Engineer: The target is the transmembrane protein 256 homolog from Magnoliopsida, and the binder is an antibody Fv, numbered sequentially along each chain.

Target: MDPRLWHKVAALSALGLGSYGAHGFKPKNPSYKEVWHTASLYHLVHTAALLAAPITSRPNIFGGLLTTGIVTFSGTCYAVAYLEDRTYSRLAPIGGFAFIGAWASLLF

Starting design: VH: QVQLQESGPGLVKPSQTLSLTCSFSGFSISTIFLDIGWIRQPSGKGLEWLAHIDYLGALLYNPSLKSRLTISKDTSKNQVSLKITSVTAADTAVYFCARDGLFGIPLADWGQGTLVTVSS VL: DIQMTQSTSSLSASVGDRVTITCRASQDIGNELSWYQQKPGKAVKLLIYYADTLQSGVPSRFSGSGSGTDYTLTISSLQQEDFATYFCLQHGPNSNTFGQGTKLEIK

Structure prediction before any mutation:
């Protein structure tokens, strides 16, 4: 529950999962490497953005929507890629909209 | 409204590779999450699903045809392509592309189809 | 490897009739079934998805029902424009399978 620990865990997990995707992830269907890459890219980018949340006009909204996006979008995509099963891929757009909402909140 | 249009060679000789392109135009919020499927219909026969590419890049193929199919996407051109290798007369059909609706509504919008004939 | 069977390949009916088209799956498909209408010279049109949900813009005379392995498309009062071929689709997360189609003809 330490906010500083959460940011460290998010950053280290993004780096670790990205490295695993590049070097260790060997899916039976090779196209799932692209799914993992997308998950990792959005995870890392939005983790970096999450560090800036305290200096935004609405830190709880911006940080909350970014966190929701990371968990829902990147988490779903990692799971879909690892399992090679698109059952939960419907959830990814929810996370994508959470990201859009986070960035849009900076306009108000 | 997203508009879909198939294009193909019309005529292909046996043993060659059939190449098809699905072009999409227009814009809606659903084009961010664009999934494209390919379906074919031989004359007087039913629909057969061939392949699917989702917006994340996952590729899915009809298992009975998988060894002959390649689906790919060119986002810079708003195009999805399908290739079928080693074609025979059995591959003569109308070929459709279709997209899923938002949140996984299956094959919600279809193109008009393009006829491909495999003949000597 | 799911098989979809539409046992009736052709069906004749008159305007105003109630028409039922059936589709059977080789295994439980968890309501992952959709219905499509095909007319000559027109794009294929989605009617029903998730077994019973009506697509936007589709007339309310169309309805879907069923569960498990047995699914039904119903047209409550057939209109002239409903003369078409109807396909069911099992839409799974990892593959798709069409039924053979049922051609609806006017008597």
């Amino acid at each position: 529950m330490d906010p500083r620990l959460w940011h460290k865990v998010a950053a280290l997990s993004a780096l670790g999962l990205g490295s695993y995707g590049a070097h260790g992830f060997k899916p039976k269907n090779p196209s799932y490497k692209e799914v993992w890459h997308t998950a990792s890219l959005y995870h890392l980018v939005h983790t970096a953005a999450l560090l800036a949340a305290p200096i935004t006009s609405r830190p709880n909204i911006f940080g909350g929507l970014l966190t929701t996006g990371i968990v829902t979008f990147s988490g779903t995509c990692y799971a879909v890629a690892y399992l090679e099963d698109r059952t939960y891929s419907r959830l990814a757009p929810i996370g994508g909209f959470a990201f859009i909402g986070a960035w849009a909140s900076l306009l108000f | 409204q997203v508009q879909l249009q198939e294009s193909g060679p019309g005529l292909v000789k046996p043993s060659q590779t059939l190449s098809l392109t699905c072009s999409f135009s227009g814009f809606s919020i659903s084009t961010i999450f664009l999934d494209i499927g390919w379906i074919r219909q031989p004359s007087g026969k039913g629909l057969e699903w061939l392949a699917h590419i989702d917006y994340l890049g996952a590729l899915l193929y009809n298992p009975s045809l998988k060894s002959r199919l390649t689906i790919s996407k060119d986002t810079s051109k708003n195009q999805v392509s399908l290739k079928i290798t080693s074609v025979t007369a059995a591959d003569t059909a109308v070929y459709f592309c279709a997209r899923d609706g938002l949140f996984g509504i299956p094959l919600a919008d279809w193109g008009q189809g393009t006829l491909v004939t495999v003949s000597s | 490897d799911i098989q979809m069977t539409q046992s009736t390949s052709s069906l004749s009916a008159s305007v105003g009739d109630r028409v039922t088209i059936t589709c059977r799956a080789s295994q439980d498909i968890g309501n992952e079934l959709s219905w499509y209408q095909q007319k000559p010279g027109k794009a294929v049109k989605l009617l029903i998805y998730y077994a019973d949900t009506l697509q936007s813009g589709v007339p309310s005379r169309f309805s879907g029902s069923g569960s498990g392995t047995d699914y039904t498309l119903t047209i409550s009062s057939l209109q002239q424009e409903d003369f078409a071929t109807y396909f069911c689709l099992q839409h799974g997360p990892n593959s798709n399978t069409f039924g053979q189609g049922t051609k609806l003809e006017i008597k």

How does it sit?

Analyst: Every structure and outcome here is computed, and none has been confirmed by experiment. Heavy-chain Ile29, Phe33, Leu102 and Phe103 cover a nonpolar helical patch around target Pro93 and Phe97. CDR-H2 lies against target Ser31, Tyr32, Val35, Phe73 and Cys77. Target Arg86 forms salt bridges with heavy-chain Asp35 and Asp54, and also meets heavy-chain Leu60 and CDR-L3. Light-chain Tyr50 hydrogen-bonds to target Arg90.

Engineer: Does light-chain Glu32→His favour predicted binding or disfavour it?

Analyst: It favours it strongly, and this becomes the working design. In CDR-L1, glutamate has no stable contact, whereas histidine rests against target Thr87. Target Arg86 trades its salt bridges to the heavy chain for new backbone hydrogen bonds with light-chain Gly92 and Pro93. The largely neutral ring may help CDR-L3 settle against this part of the target.

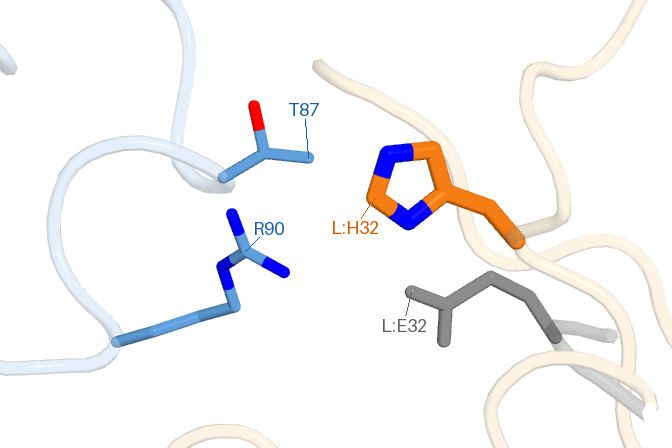
Light-chain Glu32→His near target Thr87 and Arg90, with the old side chain gray, the new one orange and target residues blue. In every panel, a dashed line is a polar contact in that particular model; the text follows the consensus of the predictions, so the two can differ.

Engineer: Can you tell me whether heavy-chain Ile32→Pro improves the predicted affinity?

Analyst: No, it holds about steady, so the working design stays. This CDR-H1 isoleucine only grazes target Ile100, and proline makes no lasting contact. There seems to be little to lose here.

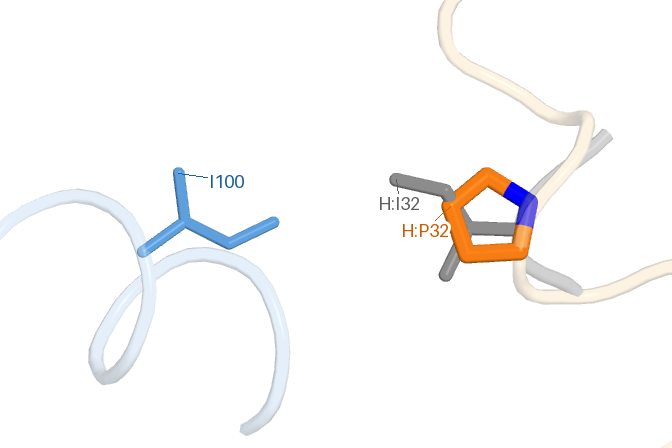
Heavy-chain Ile32→Pro beside target Ile100.

Engineer: What would you expect heavy-chain His52→Gly to do to binding strength, if anything?

Analyst: Probably weaken it greatly, so it is dropped. Histidine merely brushes target Arg86, and glycine loses that touch, which hardly explains so large a fall. Perhaps the ring supports CDR-H2, while glycine leaves a cavity and a looser backbone.

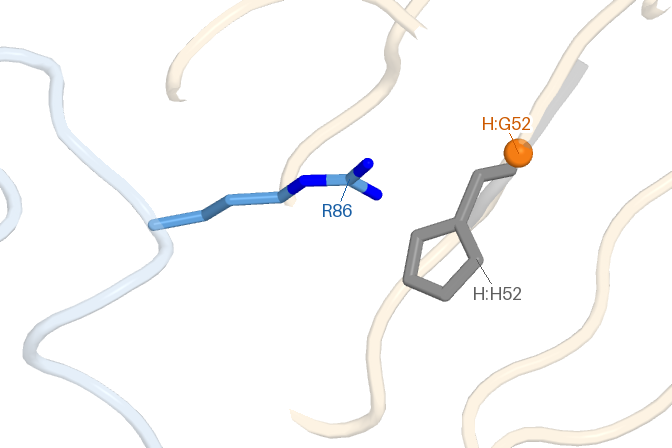
Heavy-chain His52→Gly beside target Arg86.

Engineer: Is modelled binding worse or better with light-chain Gly92→Leu?

Analyst: Worse, so glycine stays. Its backbone hydrogen bond to target Arg86 disappears, and leucine finds no partner. The starting salt bridges return, while light-chain His32 leaves target Thr87 and light-chain Pro93 loses its backbone bond. CDR-L3 may need glycine's small size or backbone freedom to hold its newer arrangement.

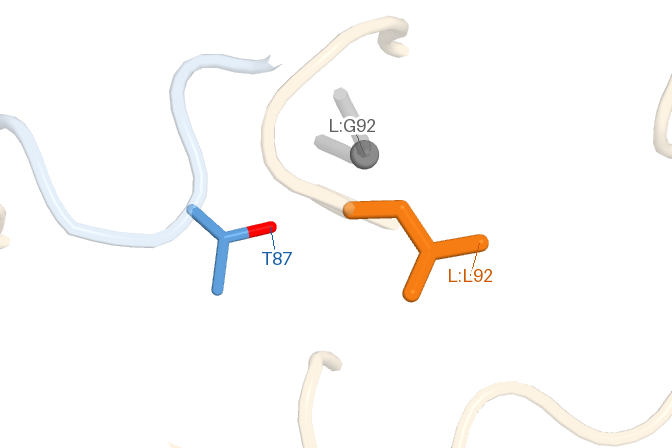
Light-chain Gly92→Leu near target Thr87.

Engineer: Does heavy-chain Ala58→Leu help or hinder binding in the prediction?

Analyst: It helps, and joins the working design. Both CDR-H2 side chains lie against target Tyr32, but leucine offers the ring more nonpolar surface, which plausibly makes a snugger fit. Light-chain Asn94 also gains hydrogen bonds to target Tyr32 and the backbone of target Glu84, and light-chain Tyr50 regains its bond to target Arg90.

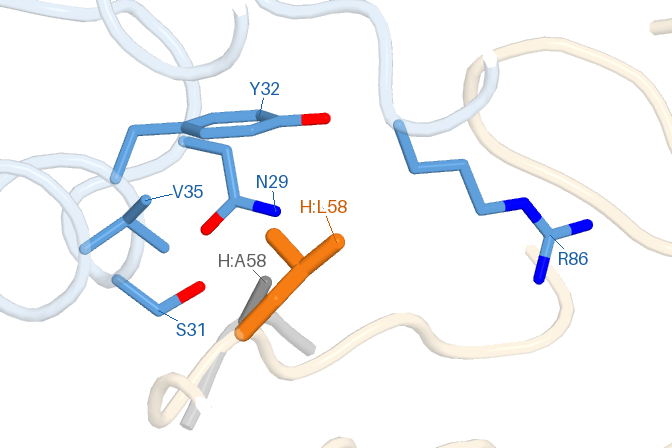
Heavy-chain Ala58→Leu among target Asn29, Ser31, Tyr32, Val35 and Arg86.

Engineer: Would heavy-chain Leu60→Asp raise the computed affinity?

Analyst: No, it drops sharply, and leucine is kept. Leucine lies against target Arg86. Aspartate keeps that contact and adds a salt bridge, but light-chain Gly92 loses its bond to the arginine, and light-chain His32 and Pro93 lose contact with target Thr87 and Asp85, respectively. A charge here seems to disturb the light chain's grip.

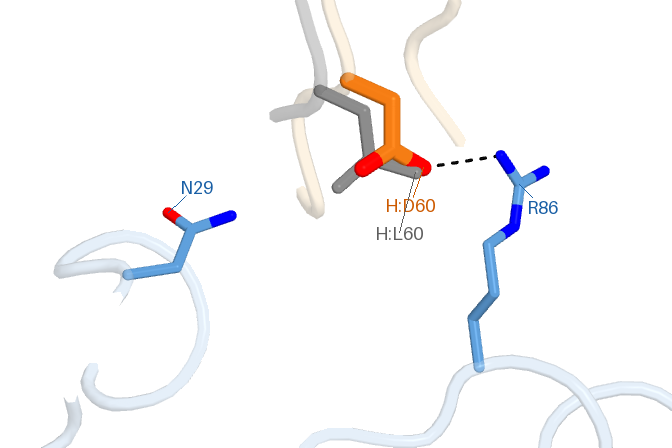
Heavy-chain Leu60→Asp near target Asn29 and Arg86.

Engineer: What do you expect for binding from heavy-chain Phe33→Leu, Tyr55→Ile, Leu59→Ile and Phe103→Tyr together?

Analyst: Probably a much weaker hold, so none is adopted. Heavy-chain residue 33 keeps target Pro93 but loses Gly96 and Phe97, and residue 55 moves from target Phe73 to Pro93. Heavy-chain Ile59 keeps the backbone bonds, while Tyr103 abandons target Pro93 and Ile94 and just skims Arg90. Thinner cover of the nonpolar patch is a likely cause, though no single mutation can be blamed.

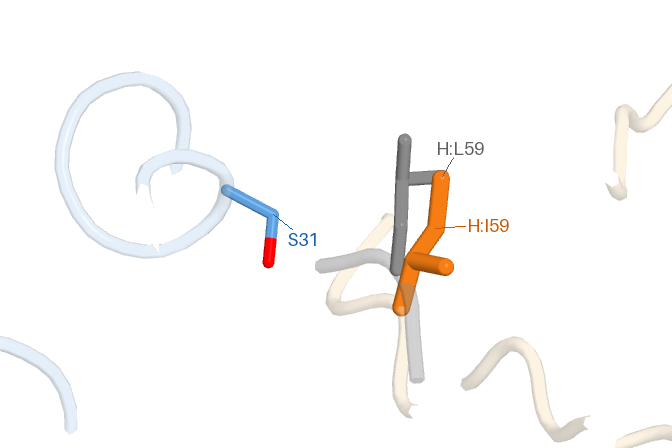
Heavy-chain Leu59→Ile, one of this variant's mutations, beside target Ser31.

Engineer: Is predicted binding worse or better with heavy-chain Leu58→Arg plus light-chain Tyr50→Asp, Gly92→Lys and Pro93→Asn?

Analyst: Far worse, and the working design stands. The original residues touch target Tyr32, Arg90, Arg86 and Asp85. The variant cannot be placed reliably, so its contacts are unknown. New positive charges near target Arg86 could be unwelcome, but that is conjecture.

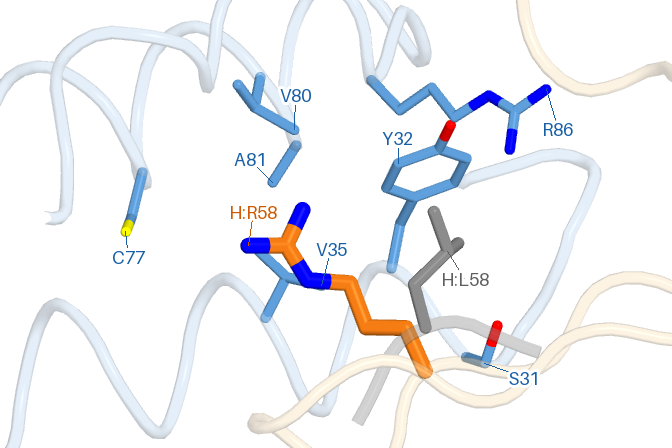
Heavy-chain Leu58→Arg, laid onto the earlier design's pose, near target Ser31, Tyr32, Val35 and Arg86.

Engineer: Does heavy-chain Leu60→Glu favour or disfavour modelled binding?

Analyst: It disfavours it heavily and is discarded. Glutamate still lies against target Arg86, without a salt bridge, and light-chain Gly92 and Pro93 lose their backbone bonds to that arginine. Both acids therefore disrupt CDR-L3's contacts, suggesting that this position suits a nonpolar neighbour for the arginine's hydrocarbon stem.

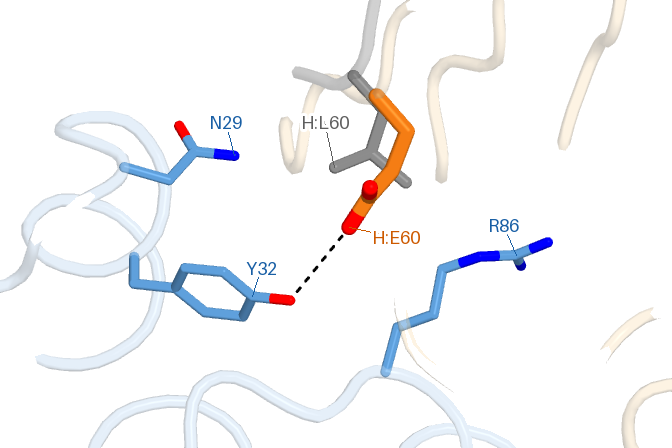
Heavy-chain Leu60→Glu near target Asn29, Tyr32 and Arg86.

Engineer: Can you say whether heavy-chain Leu34→Pro and Tyr55→Phe, with light-chain Pro93→Ser and Asn96→Asp, improve predicted affinity?

Analyst: No, it falls steeply, and the set is left behind. Heavy-chain residue 34 has no stable target contact either way, and Phe55 still meets target Phe73. Light-chain Asp96 turns a hydrogen bond with target Arg86 into a salt bridge. Light-chain Ser93 bonds to that arginine through its backbone but loses target Asp85, while light-chain Gly92 and Ser95 lose their backbone bonds. Removing or adding a proline could reshape a loop, but these effects cannot be separated.

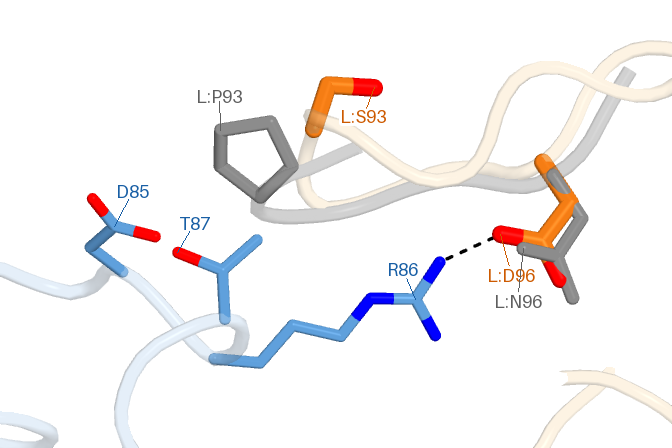
Light-chain Pro93→Ser and Asn96→Asp near target Asp85, Arg86 and Thr87.

Engineer: What should heavy-chain Leu59→Ile alone do to binding strength?

Analyst: Probably nothing, so leucine remains. Isoleucine gives up the packing against target Ser31 but preserves the backbone hydrogen bonds to target Asn29 and Ser31, which seem to matter more. The earlier loss in a variant carrying this mutation thus probably came from its companions.

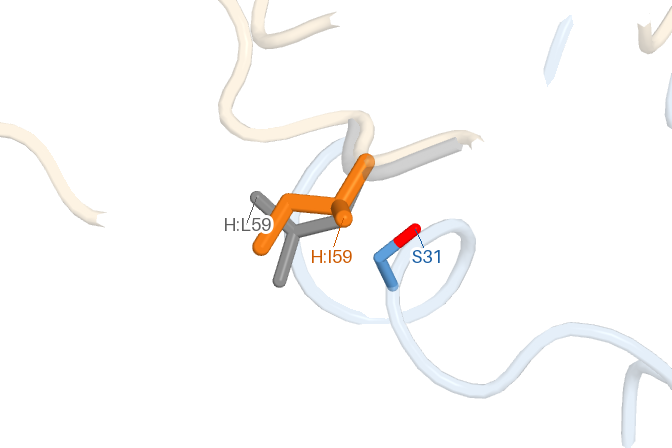
Heavy-chain Leu59→Ile beside target Ser31.

Engineer: Is computed binding worse or better with heavy-chain Tyr55→Phe, Gly57→Leu and Leu58→Glu, plus light-chain Ser95→Asp?

Analyst: Much worse, so nothing carries forward. In the working design, these heavy-chain positions meet target Phe73, Ser31, Glu34 and Tyr32, and light-chain Ser95 bonds through its backbone to target Arg86. The variant has no trustworthy placement. A charge against target Tyr32 is one possible problem among several.

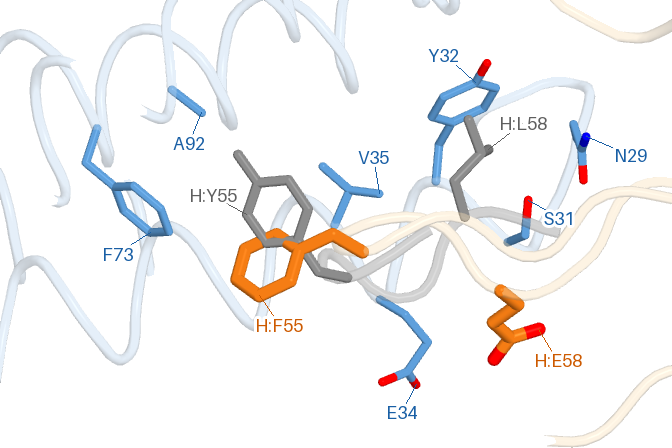
Heavy-chain Leu58→Glu and Tyr55→Phe near target Tyr32, Glu34, Val35 and Phe73.

Engineer: Does light-chain His32→Glu work for or against predicted binding?

Analyst: Strongly against, so histidine stays. This reversion removes the contact with target Thr87, and glutamate supplies none of its own. Histidine's advantage apparently persists with heavy-chain Leu58 present.

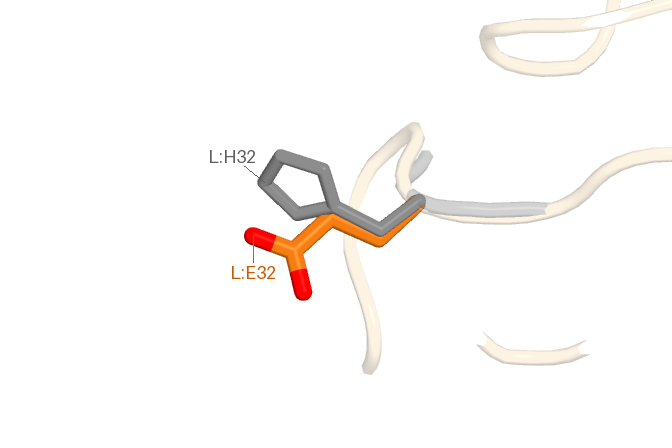
Light-chain His32→Glu, with the old binder laid onto the new pose and no target residue close enough to draw.

Engineer: Would light-chain Tyr50→Ser improve the modelled affinity?

Analyst: No, it is roughly unchanged, and tyrosine is retained. This CDR-L2 tyrosine lies against target Arg90 and hydrogen-bonds to it, while the short serine does neither. Those contacts seem to add little.

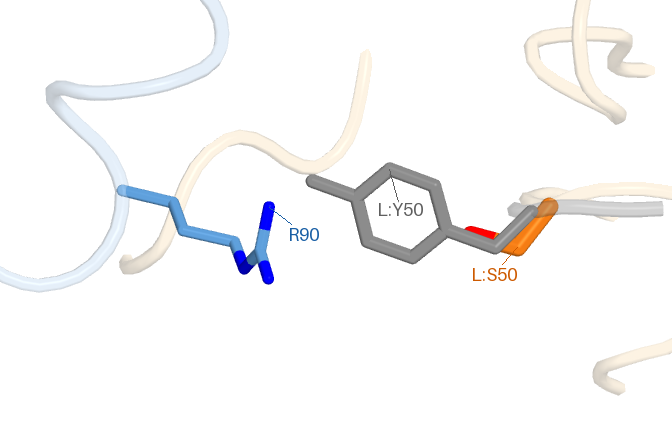
Light-chain Tyr50→Ser beside target Arg90.

Engineer: How would you expect heavy-chain Gly57→Asn and Ala108→Thr, with light-chain Asn31→Asp and Asn96→Asp, to affect binding?

Analyst: They probably strengthen it, and all enter the working design. Heavy-chain Asn57 hydrogen-bonds to target Glu34, which glycine scarcely reached. Light-chain Asp31 gains a salt bridge to target Arg90, and light-chain Asp96 replaces a hydrogen bond to target Arg86 with a salt bridge. Heavy-chain residue 108 still has no stable target contact, and heavy-chain Leu56 loses target Cys77. Better matching of the target's charges is a plausible reason, but no mutation earns the credit alone, and light-chain Asp96 also appeared in a variant that fared poorly.

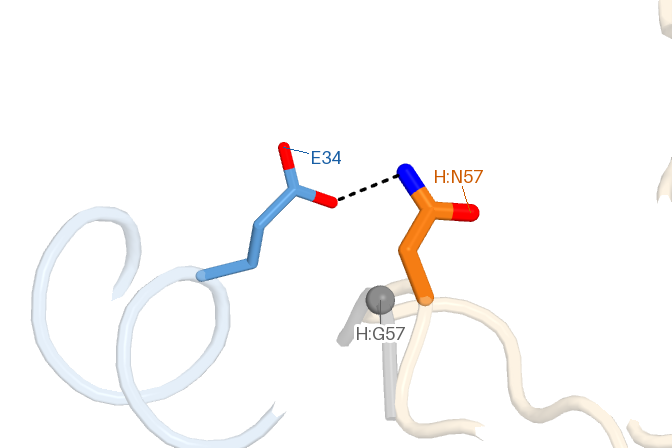
Heavy-chain Gly57→Asn, one of this variant's mutations, beside target Glu34.

Engineer: Is predicted binding worse or better with heavy-chain Leu58→Phe, Leu59→Tyr and Leu60→Ile, plus light-chain Ser95→Gly?

Analyst: Worse by a wide margin, so the working design holds. The leucines meet target Tyr32, Ser31, Asn29 and Arg86, and the serine's backbone bonds to that arginine. The variant's position is too uncertain to show new contacts. Adjacent aromatic rings might crowd CDR-H2.

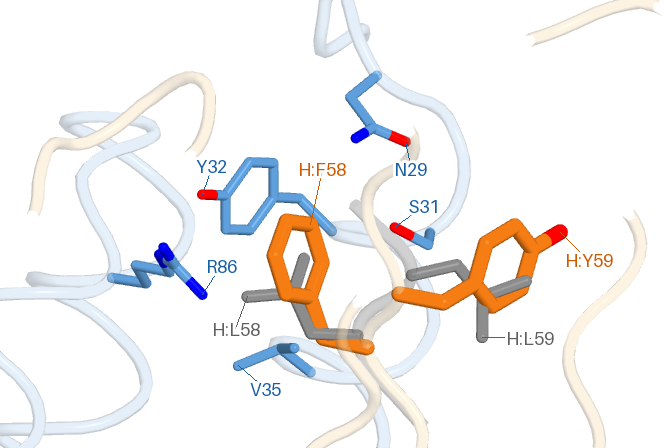
Heavy-chain Leu58→Phe and Leu59→Tyr near target Asn29, Ser31, Tyr32 and Arg86.

Engineer: Do heavy-chain Leu56→Gly, Leu58→Tyr and Phe103→Ala, with light-chain Pro93→Gly, favour or disfavour computed binding?

Analyst: They disfavour it severely and are set aside. No dependable arrangement emerges. The glycines and alanine strip side chains that cover target Val35, Thr38, Asp85, Pro93 and Ile94, while tyrosine adds bulk beside target Tyr32. Lost packing may be responsible.

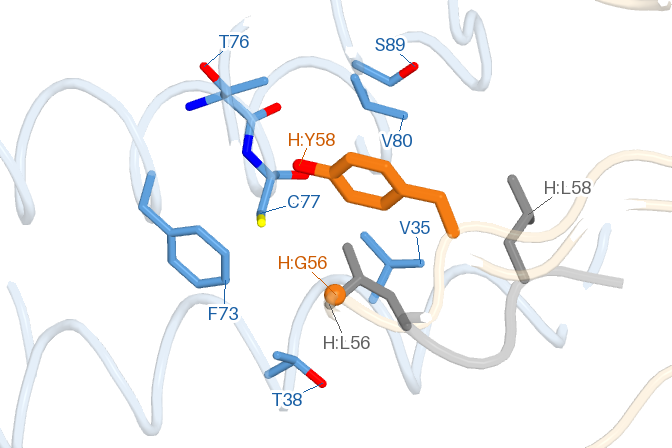
Heavy-chain Leu58→Tyr and Leu56→Gly near target Val35, Thr38, Phe73 and Cys77.

Engineer: Can you tell me whether heavy-chain Ile29→Leu, Leu56→Tyr and Leu60→Trp, with light-chain Pro93→Val, improve predicted affinity?

Analyst: No, it drops a long way, and they are not kept. The original residues contact target Phe97, Val35, Thr38, Arg86 and Asp85. The variant's binding mode is unresolved, so contacts cannot explain the fall, though the large rings may not fit where the leucines do.

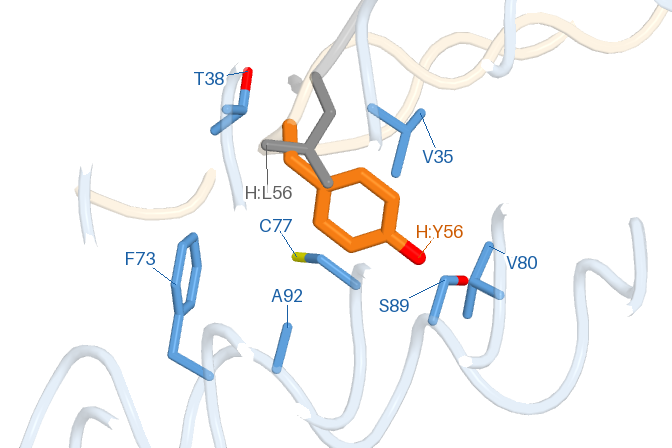
Heavy-chain Leu56→Tyr near target Val35, Thr38, Phe73 and Cys77.

Engineer: Which design is best overall?

Analyst: The one carrying heavy-chain Gly57→Asn, Ala58→Leu and Ala108→Thr, and light-chain Asn31→Asp, Glu32→His and Asn96→Asp. It is predicted to bind far better than the start, with a confidently modelled interface.

Final design: VH: QVQLQESGPGLVKPSQTLSLTCSFSGFSISTIFLDIGWIRQPSGKGLEWLAHIDYLNLLLYNPSLKSRLTISKDTSKNQVSLKITSVTAADTAVYFCARDGLFGIPLTDWGQGTLVTVSS VL: DIQMTQSTSSLSASVGDRVTITCRASQDIGDHLSWYQQKPGKAVKLLIYYADTLQSGVPSRFSGSGSGTDYTLTISSLQQEDFATYFCLQHGPNSDTFGQGTKLEIK

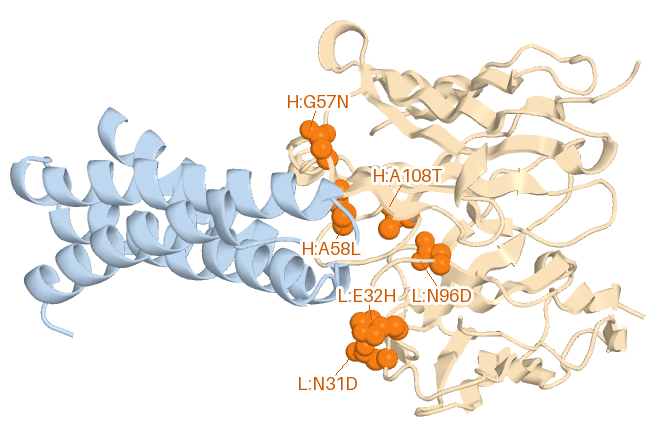
The whole final complex, with the target pale blue, the binder pale orange and side chains that differ from the start as orange spheres.

Engineer: What does this target want from a binder?

Analyst: The predictions favour surrounding target Arg86 with backbone hydrogen bonds from light-chain Gly92, Pro93 and Ser95, with heavy-chain Leu60 alongside and light-chain His32 against target Thr87. They also favour nonpolar cover: heavy-chain Leu58 on target Tyr32, Leu56 on target Val35 and Thr38, and Ile29, Phe33, Leu102 and Phe103 over the target's Pro93, Ile94 and Phe97 patch. Light-chain aspartates at 31 and 96 facing the target's arginines, with heavy-chain Asn57 facing target Glu34, are supported as a group.

Heavy-chain positions 32 and 59 and light-chain position 50 tolerate the single mutations tried. The predictions argue against acids at heavy-chain 60 or light-chain 32, leucine at light-chain 92 and glycine at heavy-chain 52. Charges or aromatic rings at heavy-chain 58 and replacements for light-chain Pro93 also fare badly, though only in combinations. A salt bridge to target Arg86 appears worthwhile only if the surrounding backbone bonds survive.